Target, a DUF504 domain-containing protein from Thermoprotei: MKVNTIRNELNRAYWQSSSERRKYSVLVVDRLSESGFKEYSLGDDVKILNDRLVVGNTVIPFHRVIAILRDGEVIWRRDALQKK

Starting nanobody binder, numbered sequentially along its chain: QVQLQESGGGLVQAGGSLRLSCAASGRTSSLFAVGWFRKAPGKEREFVAAINLIIDKTYYADSVKGRFAFSRDNAKNTVYLQMNSLKPEDTAVYYCVANKSPTKNIRSESYYKYWGQGTQVTVSS

Backbone model:
Amino acid sequence: MKVNTIRNELNRAYWQSSSERRKYSVLVVDRLSESGFKEYSLGDDVKILNDRLVVGNTVIPFHRVIAILRDGEVIWRRDALQKK
Amino acid sequence: QVQLQESGGGLVQAGGSLRLSCAASGRTSSLFAVGWFRKAPGKEREFVAAINLIIDKTYYADSVKGRFAFSRDNAKNTVYLQMNSLKPEDTAVYYCVANKSPTKNIRSESYYKYWGQGTQVTVSS
């Protein structure tokens, strides 16, 4: 369910011009960083697969995405409390 | 649209322990971070501890690391701060704090939009 939502939002960004794609970024879980996440721009060198995003040489499973930003504003975010 | 209510403060001898609770109500599923700040007389508010609720990563001020432990009970929408080996310099009003937005600066006072009323902790020598 939420994989489809992330994939749909990312595909919407992907089909735009490269200048429009550059306005989008994803926040990805990164427990080694102080903030707990890393930000990846969706400008160039991006592939959107069924369950993962590839940015340059980095593979990002959708379940590790915590937010999608456009122009620095959150357009999608993961709920803090997970449903069981 | 989030309300925070602290409890568990009080008077304790140096070396003792207290557990603070912060019950969250309202739209709690939208929270990104919950934490604690404290205000001692004559000092500015300072960061004590916080948790990133998405990844379950906890953060501590250096002055409390190893003595304070953060935990939570998702079923009760409650977070706890276990305070061990308390010192007189831990005397302060402790505030539960929260926000919904992601941040690279979870220790920053200005990041937090939701604040509780505070609970007094007094550590006697």

All structures and outcomes here are computed rather than measured, so real binding may differ.

## Trial 1

Problem: In the binder's CDR1, L31 hydrogen-bonds through its backbone to target R77. What does L31V do?

Solution: Predicted affinity falls, and the starting design stays. No reliable pose emerges. Valine retains the backbone, so the leucine side chain may help shape the loop.

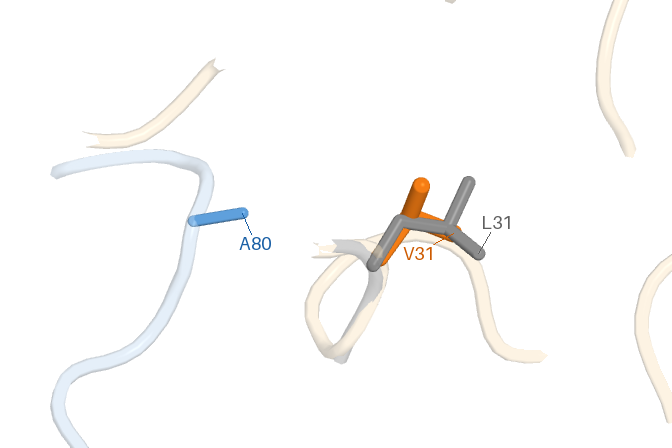
L31V on the earlier pose near target A80, with the old side chain gray, the new orange and target residues blue. These views use one predicted model apiece and draw its polar contacts as dashes; only those that persist from model to model count as bonds in the text.

## Trial 2

Problem: In CDR2, binder L53 rests against target A80, and I54 against I66 and A80. In CDR3, K104 touches target S35 and F37 and forms a salt bridge with E39. How do L53V, I54N and K104D fare together?

Solution: The variant is inferior by the score and is dropped. Its placement is uncertain. Aspartate could repel target E39, and asparagine may suit the nonpolar patch poorly, but neither is tested alone.

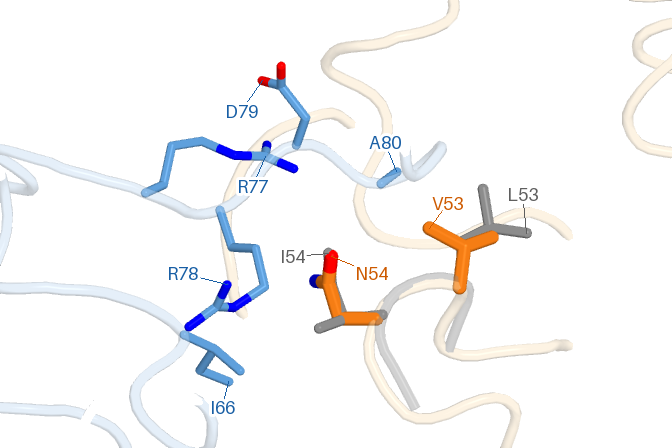
I54N and L53V on the earlier pose, near target I66, R77 and A80.

## Trial 3

Problem: The backbone of binder S30 hydrogen-bonds to target R77, while T103 in CDR3 grazes S35 and F37. What follows from S30T with T103I?

Solution: The score is about level, so the starting design stays. T30 only brushes target R77, and I103 remains peripheral. Gains elsewhere, such as binder F32 meeting target L27 and V74, may offset losses such as binder I55 leaving V29.

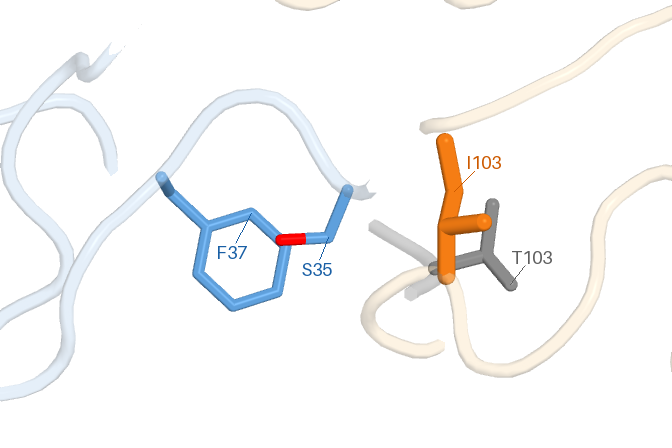
T103I beside target S35 and F37.

## Trial 4

Problem: Binder L53 touches target A80, while Y59 lies against E34 and hydrogen-bonds to the backbone of E34 and S35. What happens with L53Y and Y59N?

Solution: The pair is predicted to be harmful and is discarded. The model cannot place it confidently. Asparagine may be too short to reach the target loop, or tyrosine too bulky at 53.

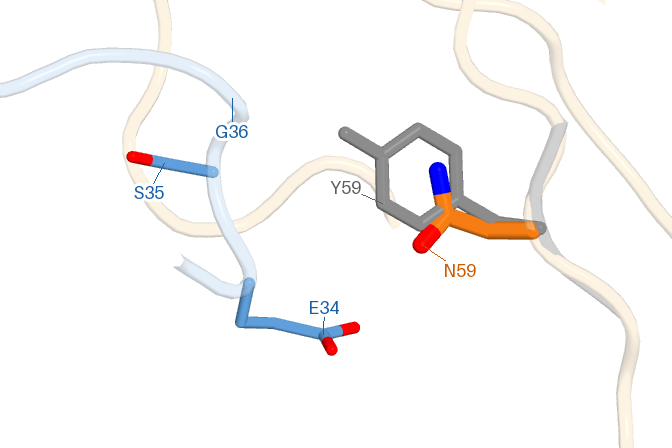
Y59N on the earlier pose, near target E34, S35 and G36.

## Trial 5

Problem: In CDR2, binder K57 hydrogen-bonds to the backbone of target R31 and S33. How does K57R compare?

Solution: Predicted affinity rises, making this the best design so far. R57 keeps those bonds and also packs against target R31, while binder N52 gains a bond to the S35 backbone. Arginine's broad, flat tip probably offers this stretch more surface than lysine does.

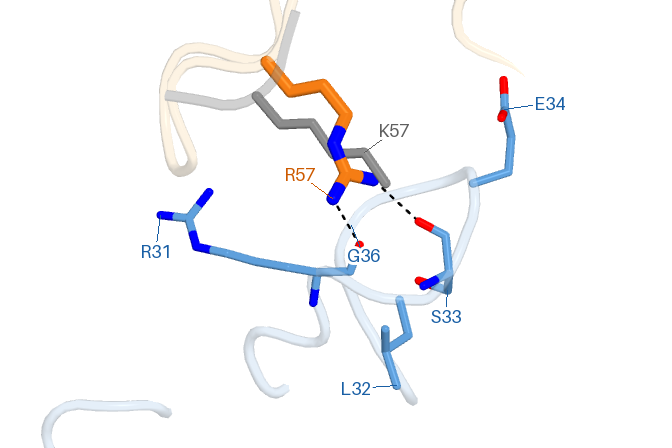
K57R beside target R31, S33 and E34.

## Trial 6

Problem: Binder S30 makes its backbone bond to target R77, and T103 lightly touches S35 and F37. What do S30T and T103S do?

Solution: They score below the best design so far and are not kept. No dependable pose is found. Trial 3 tolerated T30, which casts suspicion on S103, though its predecessor's faint contacts do not explain the loss.

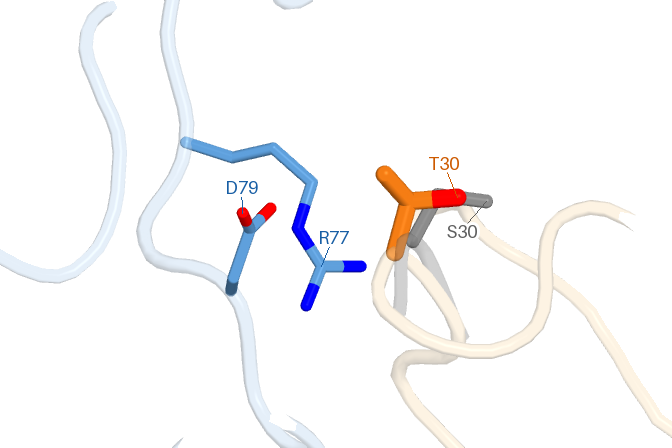
S30T on the earlier pose, near target R77 and D79.

## Trial 7

Problem: Binder S30 and K100 both hydrogen-bond to target R77 through their backbones, and P102 packs against L27, F37 and V74. What comes of S30T, K100H and P102V?

Solution: This variant is superior by the score, and all three replacements carry forward. The pose shifts, taking binder S29 and I54 from target A80 to R77. T30 rests on target V74 and I75. H100 lies against E73 and pairs backbone to backbone with V74, while V102 does so with G72 and packs on F37 and L69.

Unlike proline, valine has a backbone NH to donate, which may help CDR3 pair with the target's strand edge. No replacement's share is isolated.

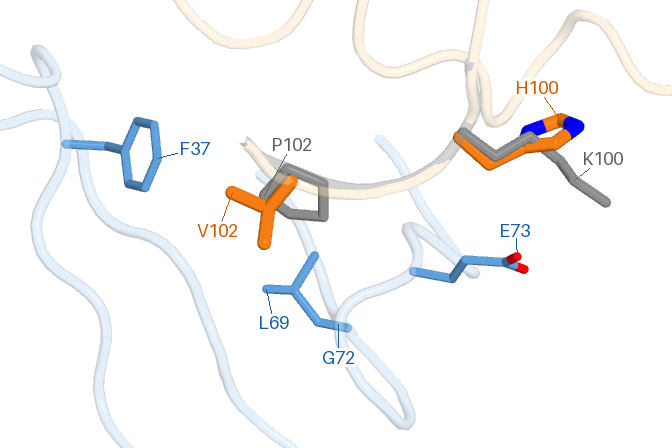
P102V and K100H near target F37, L69, G72 and E73, with the old binder laid onto the new pose.

## Trial 8

Problem: Binder L31 still bonds to target R77 through its backbone. What is the effect of L31R?

Solution: Predicted affinity falls sharply, and L31 stays. The pose becomes unreliable. With both valine and arginine faring poorly, leucine plausibly supports the loop's shape, though the contacts cannot establish that.

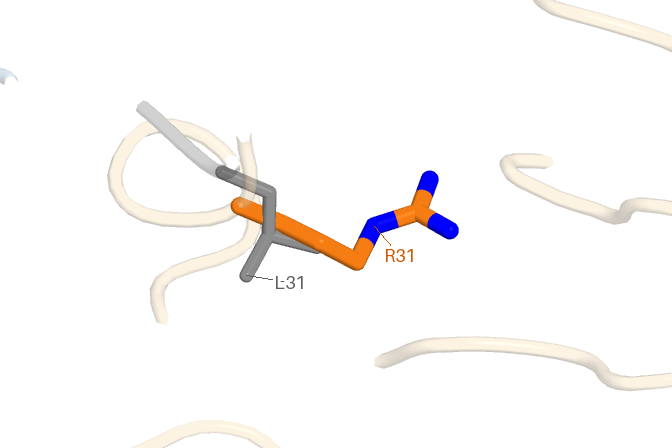
L31R on the earlier pose, with no target residue close enough to draw.

## Trial 9

Problem: Binder I54 packs against target I66, A67 and R77. V102 touches F37, L69 and G72, sharing a backbone bond with G72. How do I54F and V102I perform?

Solution: The pair scores far below the best design so far and is dropped. In a shifted pose, F54 meets target V74 and R77, and I102 meets L27, F37 and L69 but loses the G72 bond. Binder T30 and L31 lose contacts too, although R57 and Y59 gain hydrogen bonds. The extra bulk may push the binder out of register.

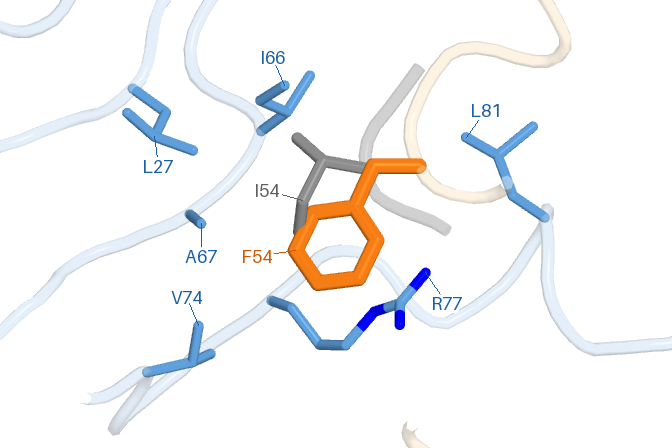
I54F among target I66, A67, V74 and R77.

## Trial 10

Problem: In CDR1, binder F32 lies against target F37 and V74, and in CDR2, I55 lies against G36 and F37. What about F32M with I55Q?

Solution: The combination is predicted to be very harmful and is set aside. No trustworthy pose results. Trading an aromatic ring for a flexible chain, and a nonpolar group for an amide, could each loosen packing around target F37.

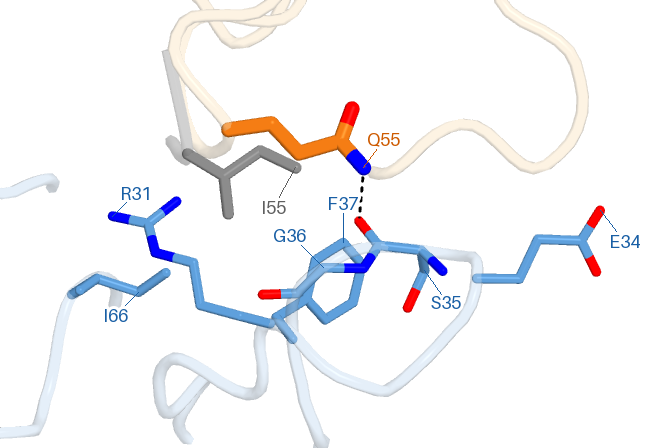
I55Q near target G36, F37 and I66.

## Trial 11

Problem: Binder R57 now hydrogen-bonds to the backbone of target E34. What does R57T change?

Solution: The replacement is predicted to be harmless but brings no gain, so R57 stays. T57 has no lasting target contact, and binder I55 leaves target F37. Arginine's earlier advantage may have belonged to the pose before trial 7.

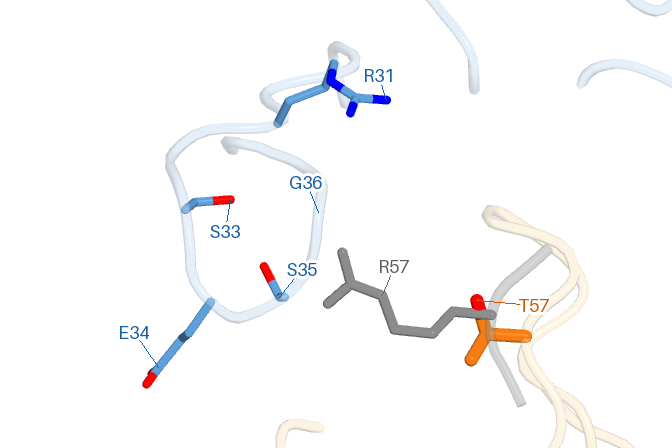
R57T near target S33, E34 and S35.

## Trial 12

Problem: Binder L53 packs on target R77, while S101 in CDR3 just skims G72 and E73. How do L53N and S101V fare?

Solution: The variant is far inferior by the score and is discarded. Its position on the target is unresolved. Asparagine may pack poorly along target R77, or valine may disturb CDR3 beside acidic E73.

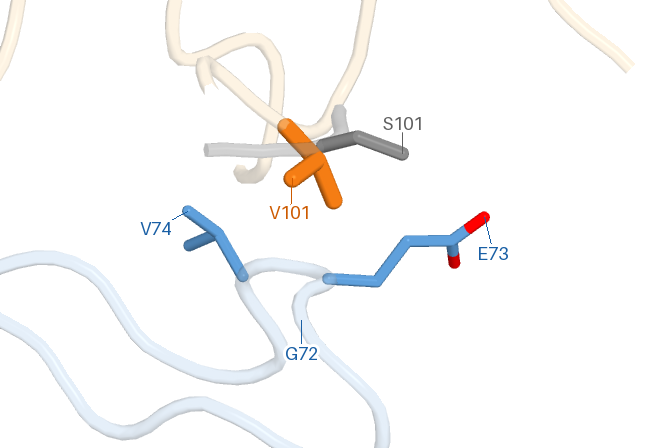
S101V on the earlier pose, near target G72, E73 and V74.

## Trial 13

Problem: Binder I54 sits against target I66, A67 and R77, and S101 has only slight contact with G72 and E73. What results from I54V and S101R?

Solution: Predicted affinity rises, and the variant becomes the best design so far. V54 keeps the same partners. R101 forms a salt bridge with target E73, hydrogen-bonds to the D71 backbone and packs on G72 and E73. A long, positive side chain suits this acidic turn and probably contributes, though the replacements are not tested separately.

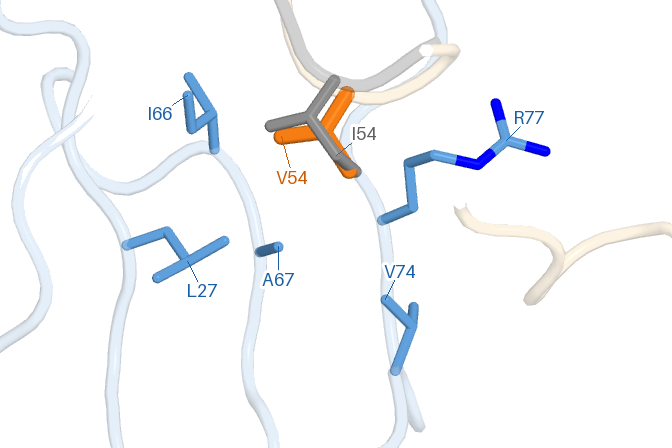
I54V among target I66, A67, V74 and R77.

## Trial 14

Problem: In CDR1, the backbone of binder T28 bonds to target R77. R101 engages D71, G72 and E73, and T103 grazes F37. What do T28Y, R101N and T103M do?

Solution: Predicted affinity falls steeply, and none is kept. Y28 has no consistent contact, N101 only brushes target E73, and M103 skims S35 and F37. Binder V102 and K104 also lose packing on target G72 and S35, respectively. The lost salt bridge is one likely cause among several.

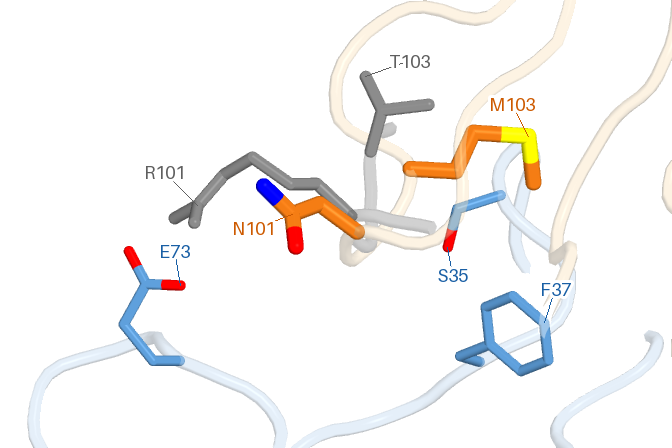
R101N and T103M near target S35, F37 and E73, with the old binder laid onto the new pose.

## Trial 15

Problem: Binder I55 packs against target G36 and F37. How does I55F compare?

Solution: It scores below the best design so far, so I55 stays. F55 touches target F37 and I66, but binder F32 and V102 both lose F37, and V102 also loses packing on G72. The larger ring seems to displace its neighbours from a shared surface.

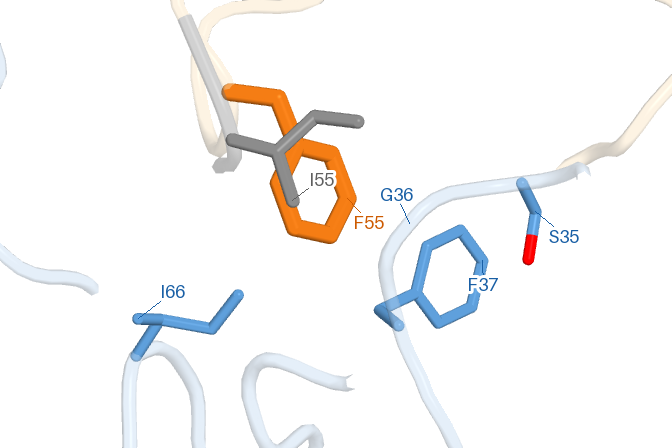
I55F beside target G36, F37 and I66.

## Trial 16

Problem: In CDR2, binder I51 has no persistent target contact, and L53 rests on target R77. What happens with I51H and L53V?

Solution: Predicted affinity is essentially unchanged, and the pair is not adopted. H51 makes no regular contact either, while V53 still reaches target R77. Binder R27 gains a salt bridge with target E73, perhaps balancing binder T28's lost bond to R77.

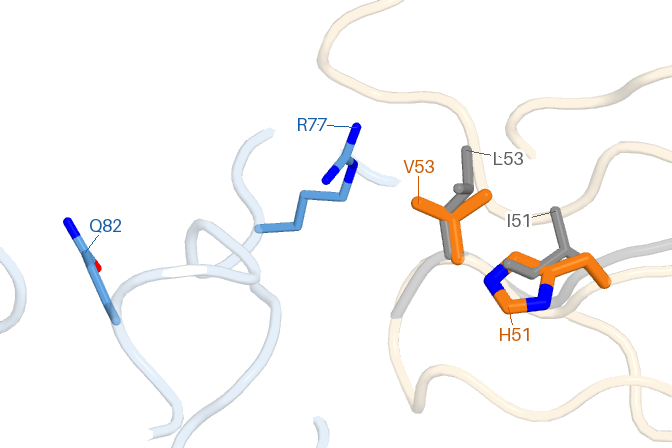
L53V and I51H, with target R77 and Q82.

## What the predictions favor

The overall best design comes from trial 13 and carries S30T, I54V, K57R, K100H, S101R and P102V. It scores far above the start, with a moderately confident predicted interface.

Final sequence: QVQLQESGGGLVQAGGSLRLSCAASGRTSTLFAVGWFRKAPGKEREFVAAINLVIDRTYYADSVKGRFAFSRDNAKNTVYLQMNSLKPEDTAVYYCVANHRVTKNIRSESYYKYWGQGTQVTVSS

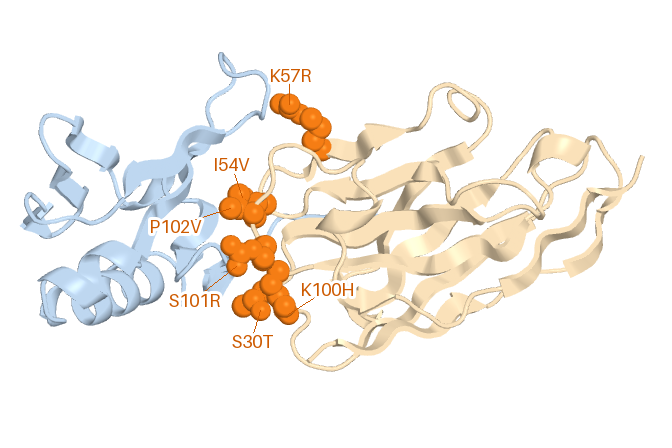
The final complex, with the target pale blue, the binder pale orange and side chains that differ from the start as orange spheres.

The predictions favor a CDR3 that runs along the target's strand edge, with binder H100 and V102 making backbone bonds to target V74 and G72. Between them, a long, positive side chain at 101 complements target E73.

The target's nonpolar surface appears to want a close fit: binder F32, I55 and V102 around target F37, a compact aliphatic residue at 54 against I66 and A67, and T30 on V74 and I75. Target R77 takes hydrogen bonds from the CDR1 backbone, perhaps supported by binder L31, and packs against leucine or valine at binder position 53. Positions 51 and 57 seem more forgiving in this pose.

The predictions argue against replacing binder L31 with valine or arginine, or putting phenylalanine at 55. Extra bulk at 54 and 102, and polar amides at 53, 54, 55 or 101, also look unfavorable, though that evidence comes only from combined replacements.